The target is an IS200/IS605 family transposase from Arcicella, or possibly one domain of it.

Target sequence: MKENILQYCIIFCTKYKKTLLTEELHADFLNLTYRYCYENSIALLSLDIRDKHTVILEISTEIAMESPHVIITNLKAYLAGELKKNYPQLKSKTPSLWTRQHFIQTIGVRNDELMEAFVFNQKGLKD

Starting minibinder: MEKVYIIINKDNPLTEEEIRELIKEFGLEGYPVEVIYVNKSDPEEINELFRSPSDDPVYYFIN

All structures and outcomes here come from computation, not from experiment.

## Step 1: positions 40 and 61

The binder receives K40Q and F61I. Predicted outcome: loss of affinity. Loop residue K40 only grazes target N111, while F61, on the binder's third strand, packs against target F103, V109, N111 and L114. The variant cannot be placed reliably, but isoleucine may cover this largely hydrophobic patch less fully than a ring. The starting design remains the running best.

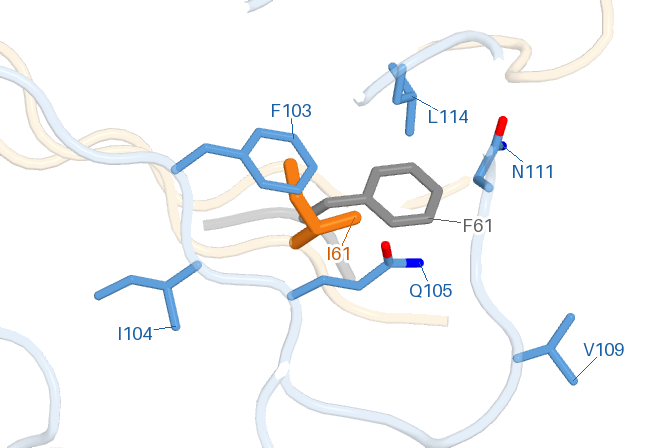
F61I near target F103, V109 and L114, with the old side chain gray, the new one orange and target residues blue. Throughout, dashed lines are the polar contacts of just the one model drawn; the text goes by what most predictions agree on, which may be fewer bonds.

## Step 2: positions 25 and 59

The binder bearing E25F and Y59H is predicted to engage the target less tightly than the running best does. E25, in the first helix, rests on target L6. Y59, on the third strand, pairs its backbone with target H102 and I104 and packs on F103 and F118. The new contacts are uncertain, though a smaller, more polar histidine plausibly suits those phenylalanines less well.

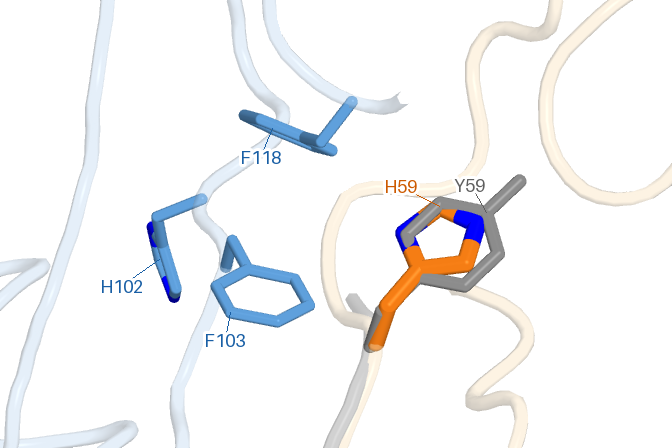
Y59H with target H102, F103 and F118.

## Step 3: positions 25 and 55

When introduced into this binder, E25R and D55T have essentially no predicted effect on binding. Loop residue D55 merely brushes target R100 and Q101. No dependable model emerges, but arginine, like glutamate, has an aliphatic stem that could lie against target L6. Neither edit is kept.

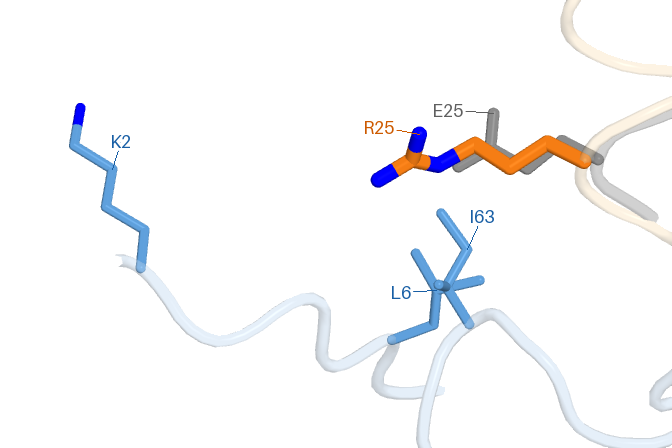
E25R with target K2, L6 and I63.

## Step 4: positions 57 and 59

The P57G and Y59F variant looks, in prediction, like neither a better nor a worse binder than the running best, which stays. Loop residue P57 leans on target Q101. Although the variant's placement is unresolved, phenylalanine retains the ring that meets target F103 and F118, suggesting that the hydroxyl is dispensable.

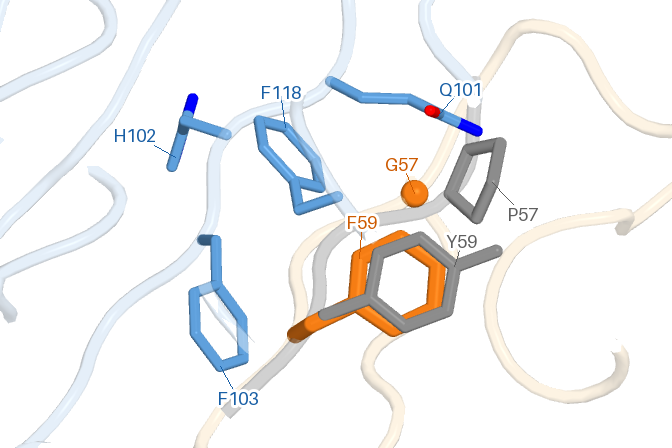
Y59F and P57G with target Q101, H102, F103 and F118.

## Step 5: positions 56 and 59

D56Y with Y59V weakens predicted binding. Loop residue D56 packs against target R100 and forms a salt bridge with it. Tyrosine removes that charge, and valine removes the ring at 59. Without a trustworthy structure, either loss could be responsible.

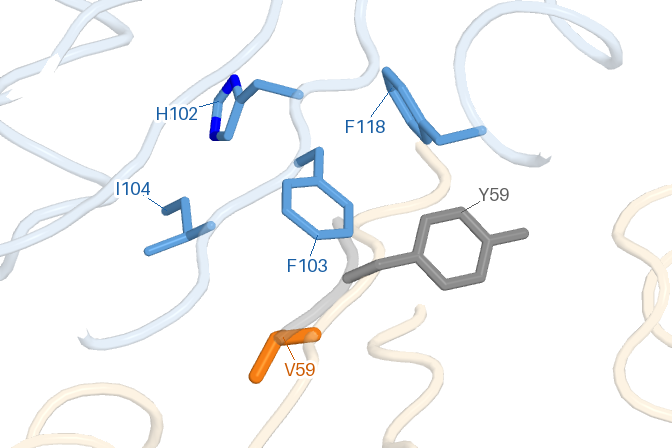
Y59V with target H102, F103, I104 and F118.

## Step 6: positions 50 and 60

The edits are F50W and Y60E. Predicted outcome: loss of affinity. Loop residue F50 nestles among target F103, L114, A117, F118 and N121. Y60, on the third strand, packs on target P68 and I104 and hydrogen-bonds to the H69 backbone. The new arrangement is unclear: tryptophan may be too bulky, and glutamate puts charge against nonpolar side chains.

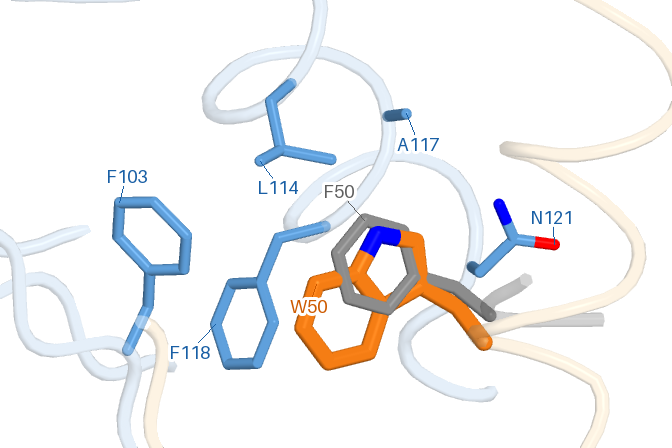
F50W with target F103, L114, A117, F118 and N121.

## Step 7: positions 25 and 47

The binder bearing E25R and N47A is expected to engage the target about as tightly as the running best does, and is not retained. N47, in the second helix, only skims target A117, F120 and N121, so trimming it may cost little. The variant's contacts are undetermined, but charge reversal at 25 again appears tolerated.

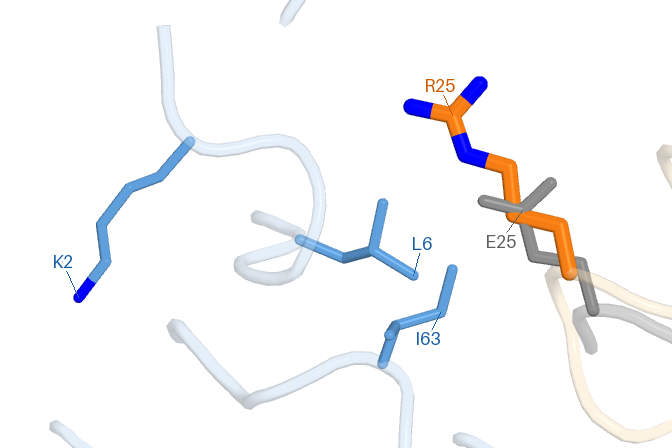
E25R with target K2, L6 and I63.

## Step 8: positions 2 and 56

When introduced into this binder, E2R and D56S impair predicted binding. Both original residues lie in loops and form salt bridges with target R100. The variant has no reliable placement, but losing both acids and bringing in a like charge probably disfavors the approach to that arginine.

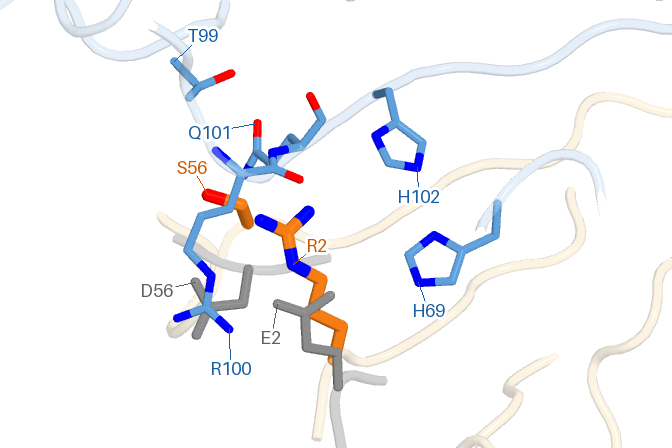
E2R and D56S, overlaid on the earlier design's pose, near target H69, R100 and Q101.

## Step 9: positions 2 and 50

The E2R and F50K variant looks like a worse binder than the running best in prediction. It gives up the acid facing target R100 and the ring lodged by target F103, L114 and F118. Its fit remains uncertain, though burying lysine's charge there would likely be costly.

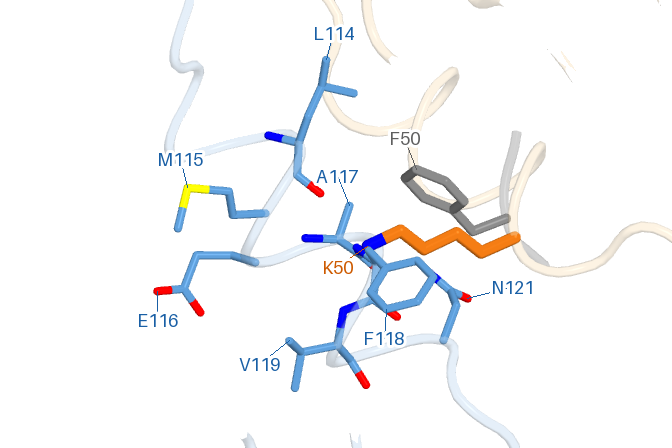
F50K, overlaid on the earlier design's pose, near target L114, A117, F118 and N121.

## Step 10: positions 7 and 56

I7L with D56Y weakens predicted binding. I7, on the first strand, hardly reaches target F103, and leucine is a conservative replacement. No firm model is available, but losing the D56 salt bridge to target R100 is the likelier cause, consistent with steps 5 and 8.

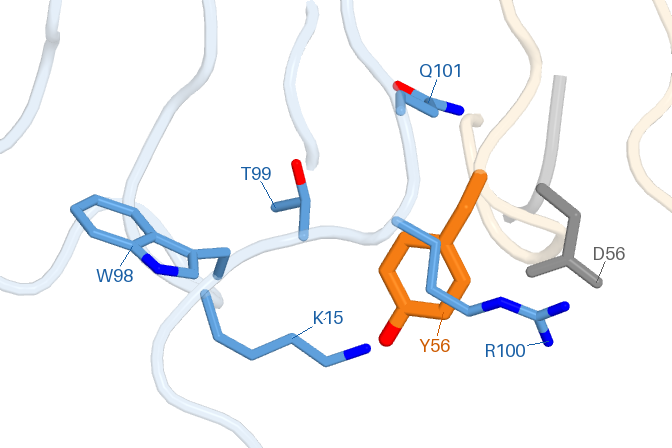
D56Y, overlaid on the earlier design's pose, near target K15, W98 and R100.

## Step 11: positions 21 and 57

The binder receives E21D and P57K. Predicted outcome: loss of affinity. E21, in the first helix, has only a glancing contact with target K2, while P57 rests on target Q101. Since glycine at 57 appears tolerated, lysine's charge near target R100 is a possible cause, but the variant's contacts are too uncertain to say.

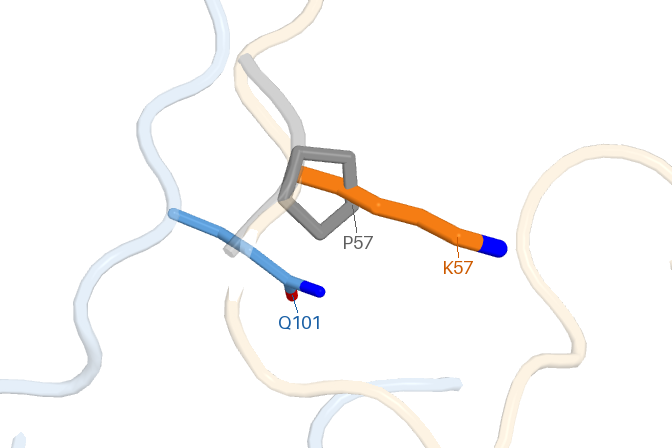
P57K with target Q101.

## Step 12: positions 26 and 62

The binder bearing F26H and I62V is predicted to engage the target far more tightly than the running best does. F26, in the first helix, packs on target Y8. Histidine keeps that contact, adds packing on L6 and hydrogen-bonds to Y8, as its ring nitrogens allow. Just past the third strand, V62 packs on target T106, where I62 has no lasting contact. Either edit may contribute, and the pair becomes the running best.

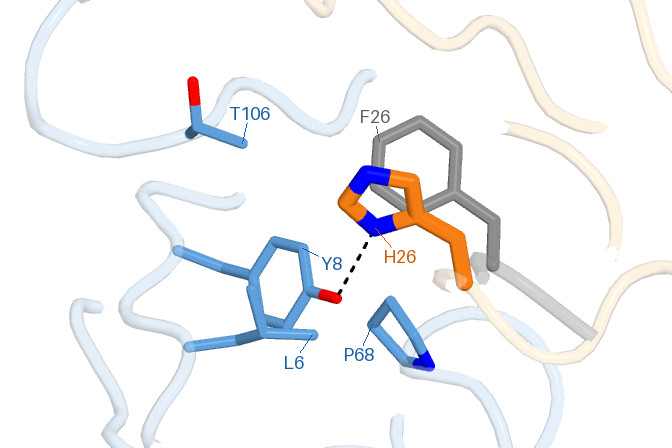
F26H with target L6, Y8, P68 and T106.

## Step 13: positions 47 and 60

When introduced into this binder, N47V and Y60H impair predicted binding. In the running best, N47 now hydrogen-bonds to target N121, which V47 scarcely reaches. H60 abandons tyrosine's site by target P68 and H69, instead pairing its backbone with H102 and I104 and packing on F103 and F118. Binder Y59 loses its contacts with target H102 and F103. The strand appears to slip by one residue, which may explain the loss.

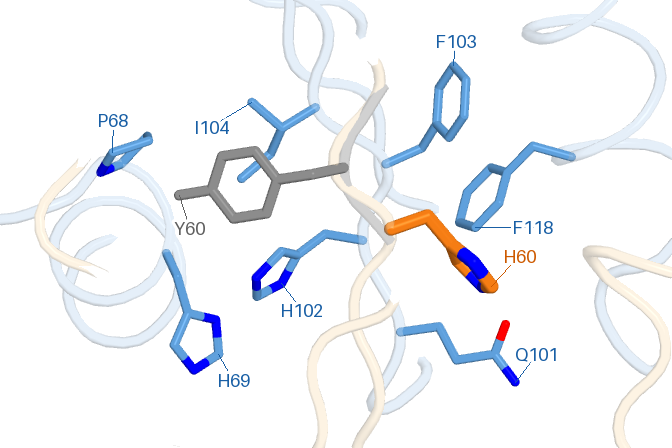
Y60H with target P68, H69, H102, F103, I104 and F118.

## Step 14: positions 25 and 61

The E25K and F61Y variant looks like a better binder than the running best in prediction. K25 packs on target L6, which E25 by now only grazes. Y61 preserves phenylalanine's packing on target F103, Q105, V109 and L114 and its backbone pairing with I104, and adds backbone hydrogen bonding to T106. The extended pairing may help, though it does not involve the new hydroxyl directly. Both edits join the running best.

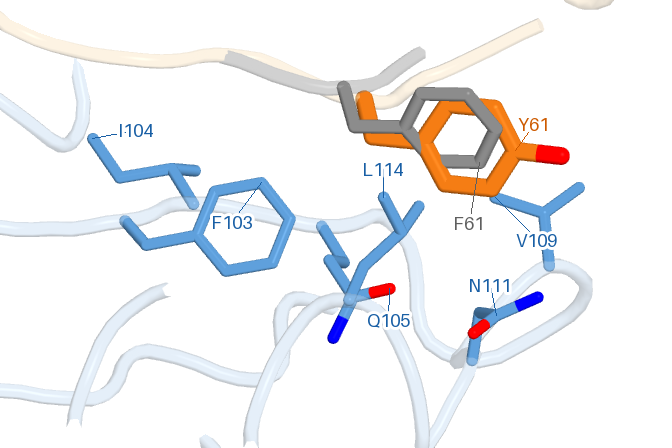
F61Y with target F103, I104, Q105, V109 and L114.

## Step 15: positions 54 and 60

S54Q with Y60Q weakens predicted binding. Neither residue at loop position 54 holds a steady contact. Q60 hydrogen-bonds to target H69 and still meets I104, but loses tyrosine's packing on P68 and H69. Binder Y61 and V62 also let go of target T106, suggesting that tyrosine at 60 helps seat the whole strand.

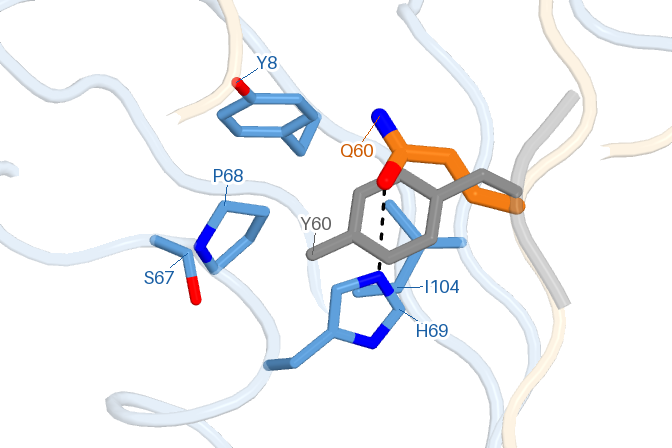
Y60Q with target P68, H69 and I104.

## Step 16: positions 47 and 61

The edits are N47H and Y61V. Predicted outcome: loss of affinity. H47 turns marginal contacts into packing on target A117 and F120 and a hydrogen bond to N121. V61, however, loses target V109 and L114 and the backbone bond to T106. As in step 1, a short branched side chain seems unable to replace the ring.

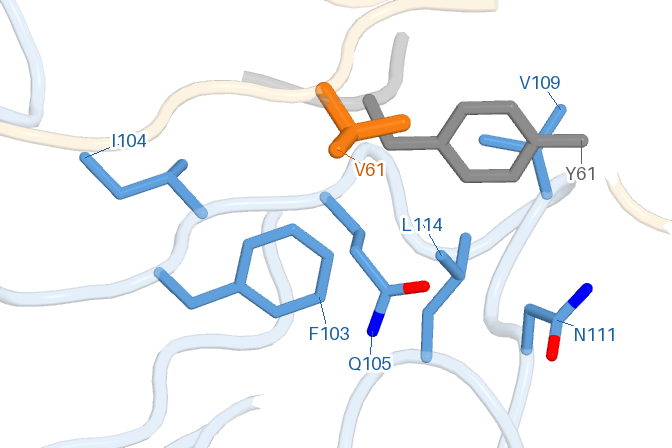
Y61V with target F103, Q105, V109 and L114.

## Step 17: positions 40 and 47

The binder bearing K40V and N47V is predicted to engage the target more tightly than the running best does. K40 brushes target N111 and E113, and V40 only brushes N111 and L114. V47 makes a backbone hydrogen bond to target N121, which N47 only skims. Binder E2 gains packing on target H69, and V62 on Q105. These scattered changes do not clearly explain the gain, but they suggest that Y60H drives the loss in step 13. Both edits are kept.

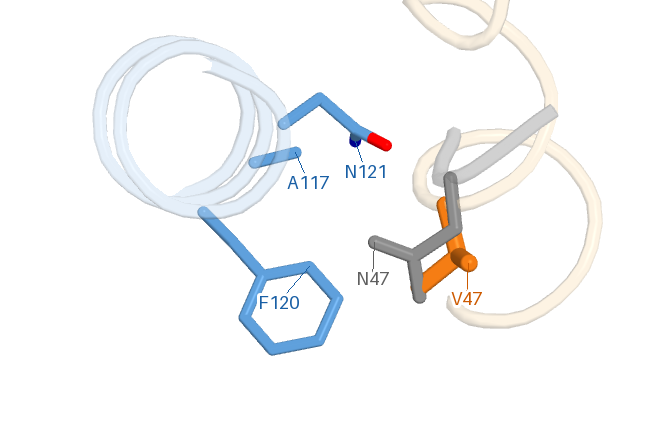
N47V with target A117, F120 and N121.

## What this target wants

The best design overall carries E25K, F26H, K40V, N47V, F61Y and I62V. It has a confidently modelled interface and is predicted to bind far better than the start.

Final sequence: MEKVYIIINKDNPLTEEEIRELIKKHGLEGYPVEVIYVNVSDPEEIVELFRSPSDDPVYYYVN

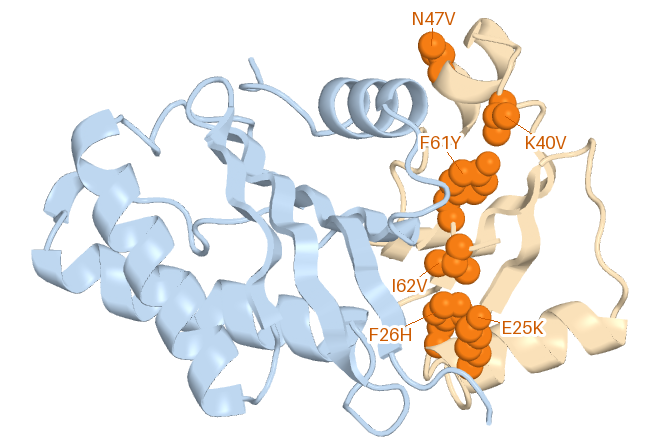
The final complex, with the target pale blue, the binder pale orange and side chains that differ from the start as orange spheres.

The predictions favor a binder strand that pairs with target H102, I104 and T106 and presents consecutive aromatic residues: tyrosine or phenylalanine at 59 against target F103 and F118, tyrosine at 60 against P68, H69 and I104, and tyrosine at 61 reaching V109 and L114. Binder F50 fills the neighboring hydrophobic site, and D56 supplies an acid for target R100.

At the edges, the favored design has histidine at 26 for target L6 and Y8, valine at 62 for Q105 and T106, and glutamate at 2, now meeting H69. Binder positions 25 and 47 appear more permissive.

The predictions disfavor histidine or valine at 59, polar replacements at 60, branched aliphatic residues at 61, tryptophan or lysine at 50, arginine at 2 and losing the acid at 56. Because all edits come in pairs, each single-position preference remains an inference.